A phenylalanine on a loop sits at the heart of this site, surrounded by side chains of the starting nanobody. It belongs to our target, an MmcQ/YjbR family DNA-binding protein from Porphyromonadaceae.

The target: MDIEQFRDFCLSLPHSSESMPFGEDLVVFKVVDRIFAILSLDEGEPRVSLKCSPDRVEELRARYDAVTPGYHLNKKYWNTVYLDRDLPLPLLRQLIRHSWNEASAKLTKRVRTSLALLPLEEAD

The starting nanobody: EVQLLESGGGEVQPGGSLRLSCAASGFTGRVLYMSWYRQAPGKQREWVSIIWSDGSTKYAESVKGRFTISRDNAKNTLYLQMSSLRAEDTAVYYCARLIVSDSPRNGGAAEVYWGQGTLVTVKP

All the structures and binding effects here are computed predictions, and none has been measured. Residues are numbered sequentially along each chain, without an antibody numbering scheme. Each mutant is built on and compared with the parent sequence, meaning the best design so far.

## Leucine at 110

Would ordering A110L give us a better binder? No, the prediction is a far worse one. A110, in the binder's CDR3 loop, only grazes target I35, L73 and W78, and with leucine there is no reliable model of the complex. Those light contacts may leave less spare room than they suggest. We keep the starting sequence.

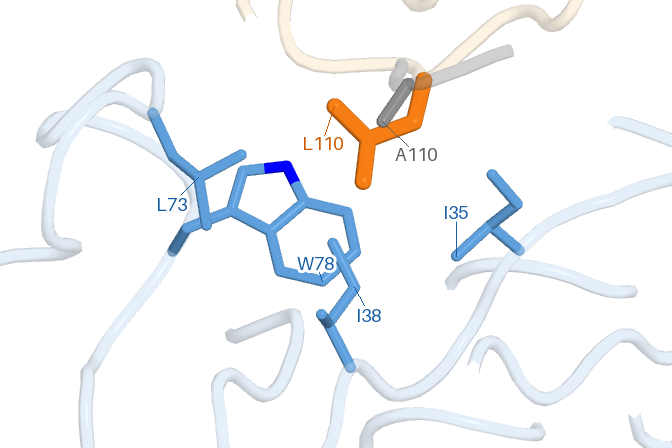
A110L beside target I35, L73 and W78, with the old side chain gray, the new one orange and target residues blue. Here and below, any dashes link polar atoms that lie close in one sampled model; some don't hold up in repeat predictions, and the text doesn't count them.

## Tyrosines at 35 and 105

Do S35Y and R105Y together make the binder less effective? Yes, far less, by prediction. Binder S35 hydrogen-bonds to the backbone of target P21 and rests against F22, while binder R105 just brushes target K106. The mutant cannot be placed with confidence. Tyrosine plausibly crowds the serine's niche, though either swap could be responsible, and both are dropped.

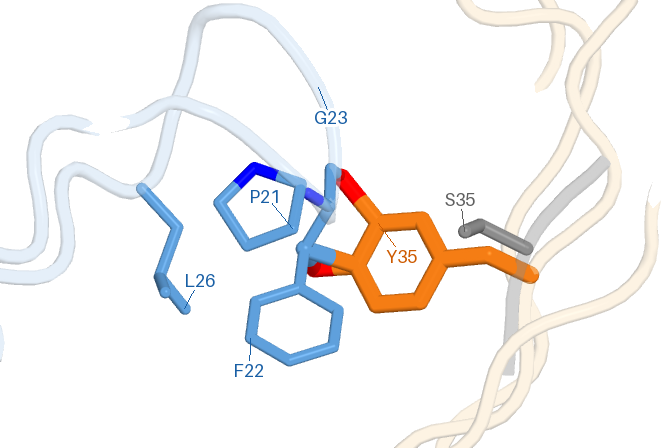
S35Y beside target P21, F22, G23 and L26.

## Positions 33 and 108

Does Y33I with G108Y weaken or strengthen binding? It greatly weakens predicted binding. In the parent sequence, Y33 lies against target F22 and L26, and the backbone of G108 hydrogen-bonds to target W78. No dependable complex emerges for the mutant. Losing an aromatic ring, or forcing one onto a flexible glycine position, could each explain that. Neither swap stays.

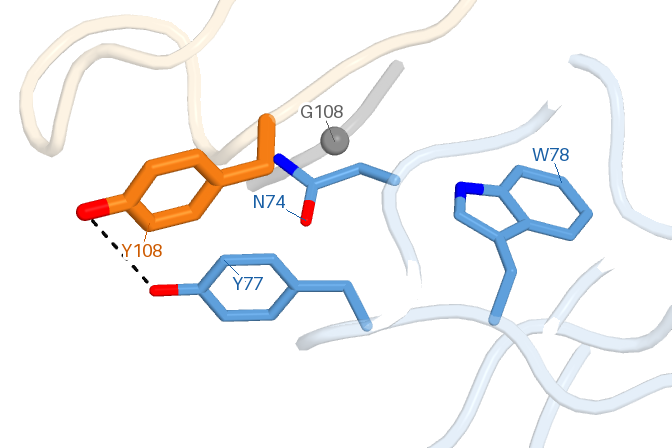
G108Y near target N74, Y77 and W78.

## Isoleucine at 32

Does L32I improve recognition of the target? Yes, predicted recognition improves. This CDR1 residue leans on target H72 both before and after, so the contacts alone do not explain the gain. Isoleucine is the same size as leucine but branches closer to the backbone, which may adjust the fit or steady the loop. L32I joins the parent sequence.

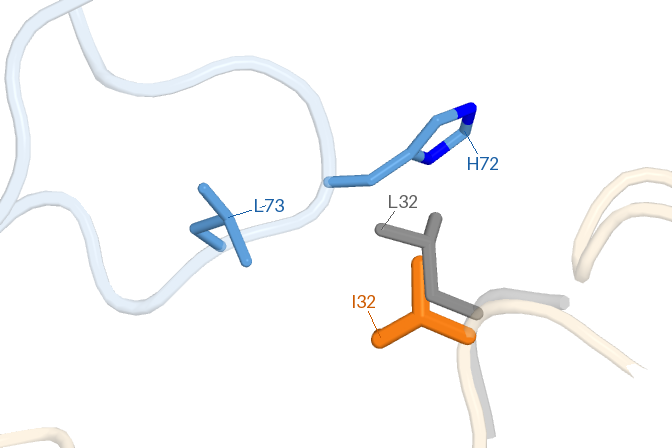
L32I next to target H72 and L73.

## Leucine at 110, with I32

If we make A110L in this new parent sequence, does the binder hold on any differently? Yes, it is predicted to lose much of its hold. Alanine's light touch on target I35, L73 and W78 again gives way to an uncertain placement. The CDR1 swap apparently does nothing to accommodate leucine in CDR3, so A110 stays.

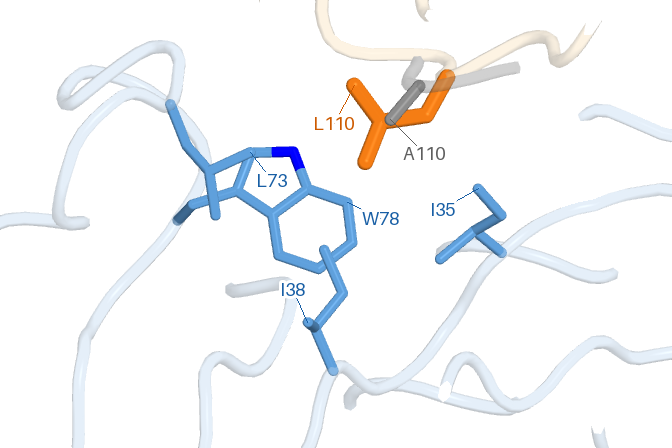
A110L among target I35, I38, L73 and W78.

## Positions 107 and 110

What verdict would you give G107P with A110V? Strongly unfavourable, as computed binding falls steeply. The backbone of binder G107 hydrogen-bonds to target K51 in the parent sequence, but the mutant finds no convincing way to dock. Valine enlarges position 110, as leucine does, and proline restricts the backbone. This mutant cannot separate those effects, and we set it aside.

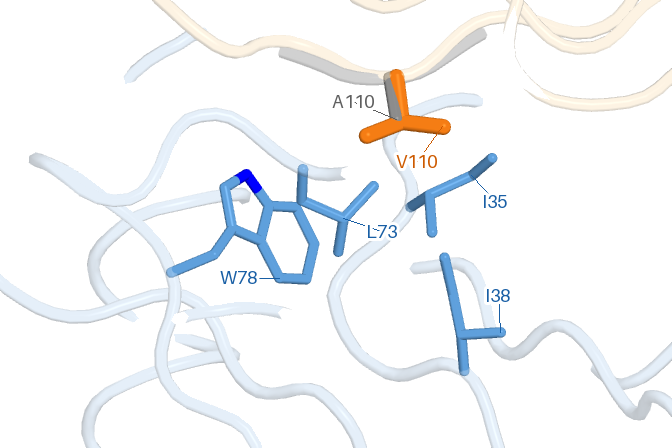
A110V facing target I35, I38, L73 and W78.

## Isoleucine at 97

Would ordering R97I give us a better binder than we have now? Yes, a far better one is predicted. Yet arginine and isoleucine alike only skim target F22, so direct contact offers no explanation. Position 97 lies at the base of the binder's CDR3, where replacing a charge with a hydrophobic group may help support the loop. We carry R97I forward.

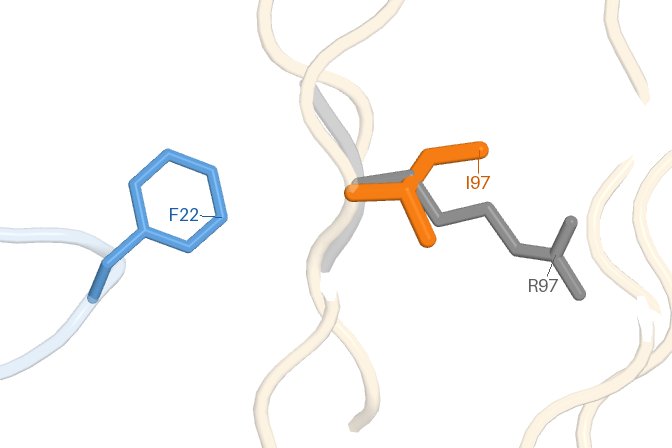
R97I near target F22.

## Charges at 53 and 100

Do S53R and V100E render the binder less effective? No, it is predicted to be more effective. In CDR2, S53 grazes target H72, whereas R53 has no lasting partner. In CDR3, E100 keeps valine's contact with target L73, adds one with N74, and hydrogen-bonds to the N74 backbone and to W78.

Binder L98 and A110 also settle against target I35, with A110 forming a backbone-to-backbone hydrogen bond to it. Glutamate, a good hydrogen-bond acceptor, looks the likelier contributor, but it is not tested alone. Both swaps enter the parent sequence.

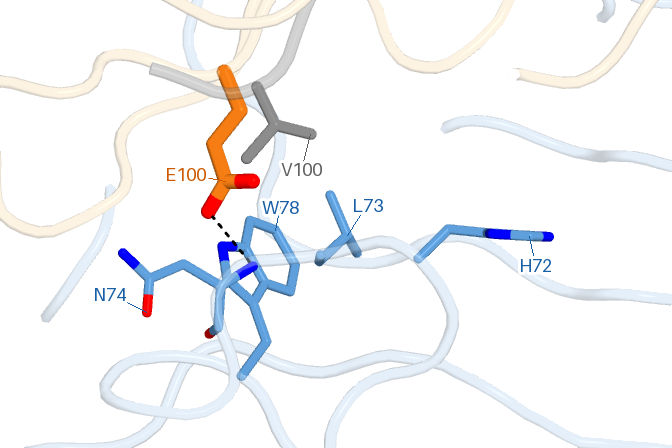
V100E with target H72, L73, N74 and W78.

## Phenylalanine at 107

Does G107F weaken or strengthen binding? It weakens it in the model. The new ring meets target Y77, and binder A110 gains contact with target W78, but glycine's backbone hydrogen bond to target K51 disappears. The extra packing seemingly fails to repay that loss or the cost of fitting a bulky ring into the loop. The parent sequence is unchanged.

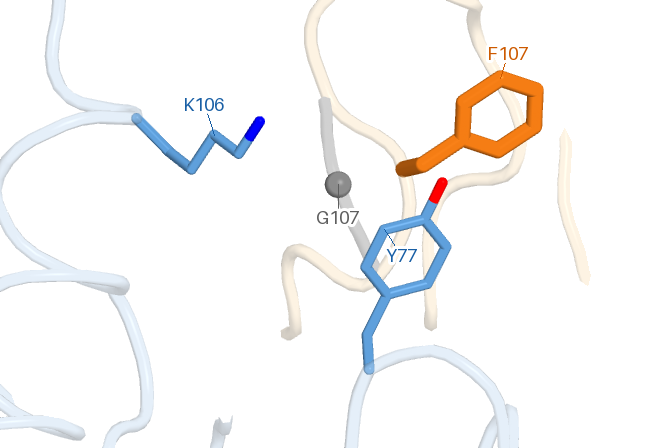
G107F beside target Y77 and K106.

## Positions 106 and 108

Does N106E with G108F improve recognition? No, predicted recognition worsens. Binder N106 brushes target K51 and K106, while E106 brushes only K106 and forms no salt bridge. F108 lies against target K51, Y77 and W78 but gives up glycine's backbone hydrogen bond to W78.

The changes spread. Binder Y33 gains target L73 and binder D102 gains target Y77, while binder I32 loses its packing with target H72, E100 its packing with L73, and R105 its backbone hydrogen bond to K106. This suggests a rearrangement that costs more than it earns, and neither swap is kept.

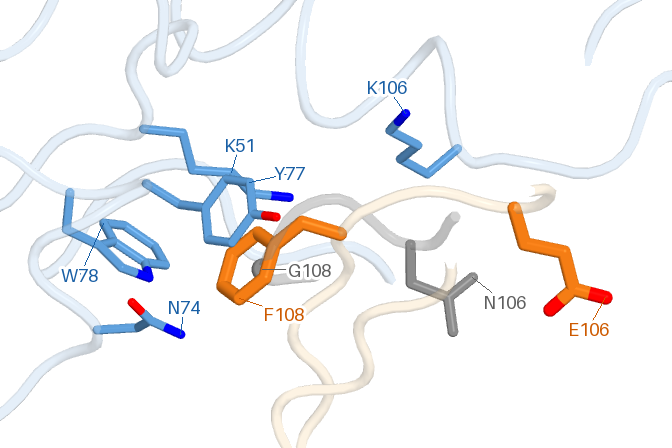
G108F and N106E near target K51, Y77, W78 and K106.

## Charges at 33 and 98

With Y33D and L98K, does the binder hold on any differently? Yes, its expected hold is far weaker. Binder Y33 covers target F22, L26 and I38, and binder L98 touches target F22 and I35. The mutant yields no trustworthy complex, probably because charged groups are costly to strip of water and bury against such an oily surface. We discard both swaps.

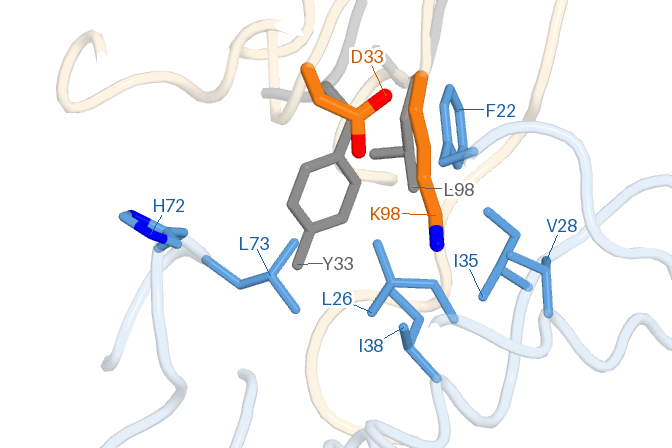
Y33D and L98K laid onto the earlier design's pose, near target F22, L26, I35 and I38.

## Positions 108 and 112

What is your verdict on G108F with V112L? Very unfavourable, with a large drop in predicted binding. Binder V112 nestles against target P21, F22 and I35, and G108 supplies its backbone bond to target W78. With both enlarged, the binder's position becomes uncertain. Crowding at either spot is a reasonable guess, and the parent sequence stands.

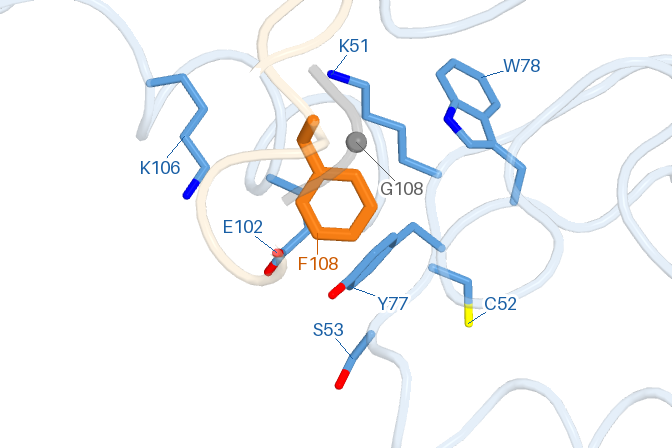
G108F among target K51, Y77, W78 and K106.

## Positions 97 and 107

Would ordering I97F with G107P get us a better binder? Yes, the prediction is a better one. F97, like isoleucine, hardly reaches target F22. P107 trades the backbone bond to target K51 for contact with Y77. Binder N106 now presses on target K106 and binder E111 on target R34, although binder R105 loses its backbone bond to K106.

So the bond from G107 is dispensable here. Compact proline may shape the loop more suitably than phenylalanine at 107, or F97 may supply the gain. Both swaps go forward.

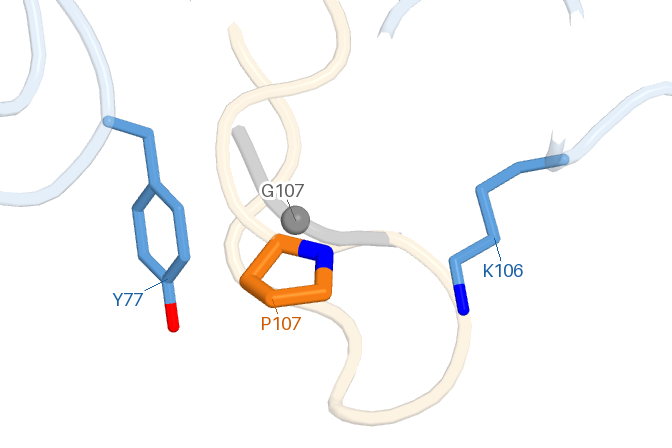
G107P beside target Y77 and K106.

## Methionine at 35

Does S35M make the binder less effective? Yes, much less, according to the prediction. Serine tucks against target F22 while hydrogen-bonding to the P21 backbone. Methionine is longer and has no hydroxyl, and no credible bound arrangement results. This lone swap suggests that the position depends on small size, the hydrogen bond or both. We retain S35.

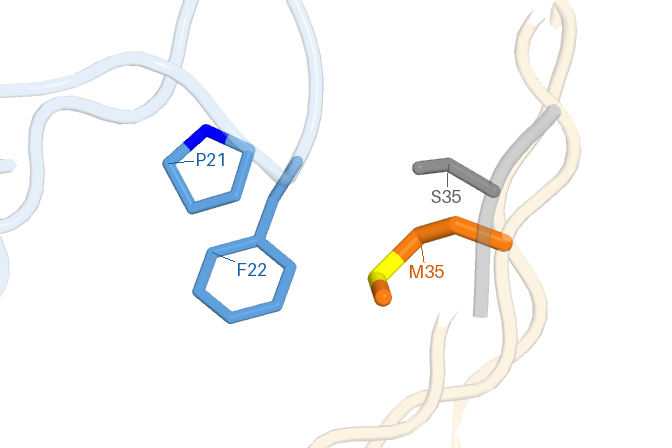
S35M next to target P21 and F22.

## Arginine at 97

Does F97R weaken or strengthen binding? Computed binding weakens sharply. F97 has only glancing contact with target F22, yet restoring the original arginine leaves the complex unresolved. Together with R97I, this points to a need for a hydrophobic residue within the nanobody's own structure. F97 remains.

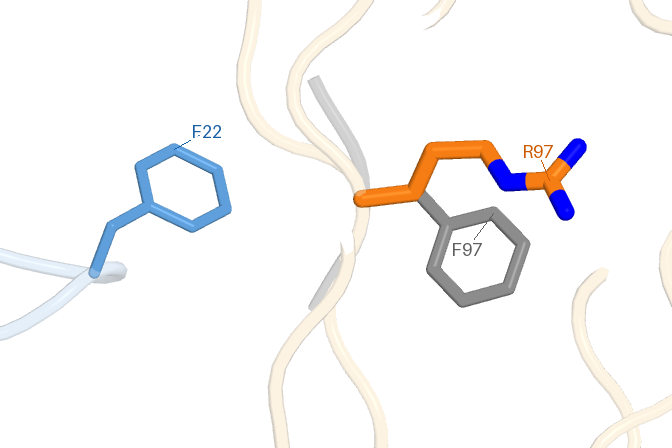
F97R laid onto the earlier design's pose, near target F22.

## Aromatics at 98 and 108

Do L98W and G108Y confer better recognition? No, modelled recognition is far worse. Binder L98 fits against target F22 and I35, and G108 bonds through its backbone to target W78, but the mutant has no well-defined placement. Either large ring may overfill its space, even though tryptophan preserves hydrophobic character. Neither is adopted.

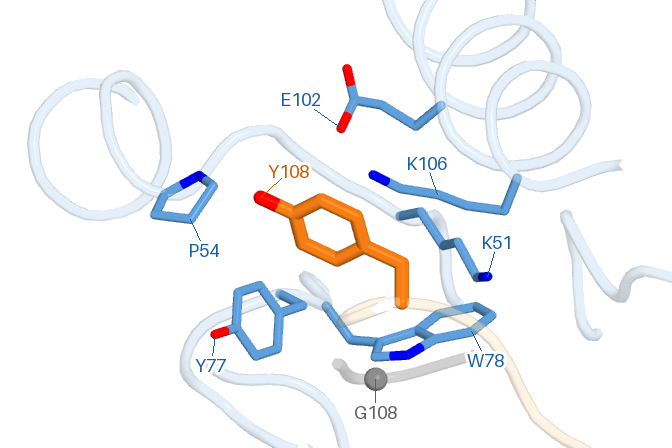
G108Y with target K51, Y77, W78 and K106.

## Positions 35 and 109

If we bring in S35F and A109V, does the binder hold on any differently? Yes, its predicted hold is much poorer. F35 contacts target P21 and F22 but lacks serine's hydrogen bond. Binder A109 grazes target K51, whereas V109 rests on R34 and K106.

Binder Y37 gains a hydrogen bond to the target P21 backbone, but binder R30 loses its bond to the H72 backbone, and binder L98 and N106 lose their packing with target I35 and K106, respectively. Added bulk may be shifting the binder, though we cannot blame one swap alone. Both are dropped.

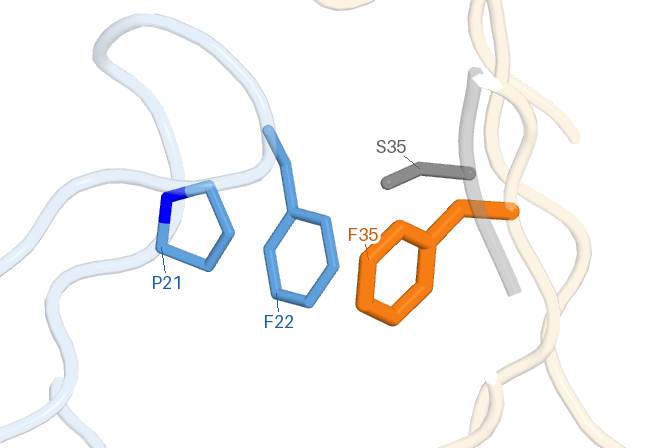
S35F beside target P21 and F22.

## What the predictions favour

The best design overall carries L32I, S53R, R97F, V100E and G107P. Its interface is modelled with confidence, and it is predicted to bind far better than the starting nanobody.

Its sequence: EVQLLESGGGEVQPGGSLRLSCAASGFTGRVIYMSWYRQAPGKQREWVSIIWRDGSTKYAESVKGRFTISRDNAKNTLYLQMSSLRAEDTAVYYCAFLIESDSPRNPGAAEVYWGQGTLVTVKP

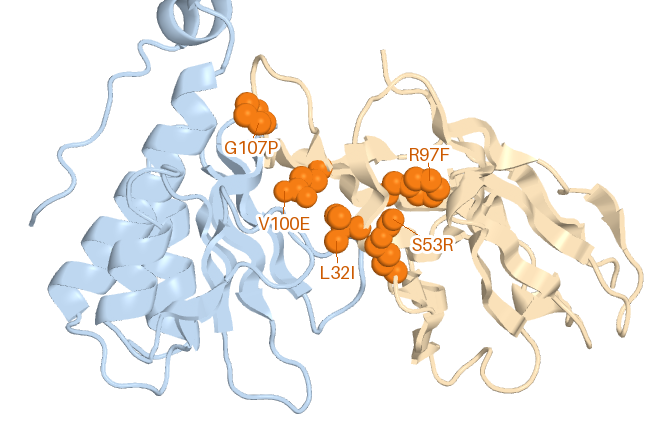
The whole final complex, with the target pale blue, the binder pale orange and the side chains that differ from the start as orange spheres.

What, then, does this target want? Around its P21 and F22, the predictions favour a hydrophobic and aromatic cradle, built from binder Y33, Y37, W47, I50, L98, V112 and W114, with a small, hydrogen-bonding serine at 35. Target H72 is met by binder R30, W52 and I32, where isoleucine is preferred to leucine. Salt bridges join binder K58 to target D25 and binder E111 to target R34.

In CDR3, they favour a hydrophobic residue at 97, although it scarcely meets the target. Glutamate at 100 bonds to target N74 and W78, and proline at 107 rests on target Y77, though each arrives with a second swap. G108 and A110 stay small, offering their backbones to target W78 and I35.

The predictions argue against arginine at 97 and against extra bulk at 35 or 110. On the evidence of paired swaps only, they also discourage aromatic rings at 108 and charges at 33 and 98.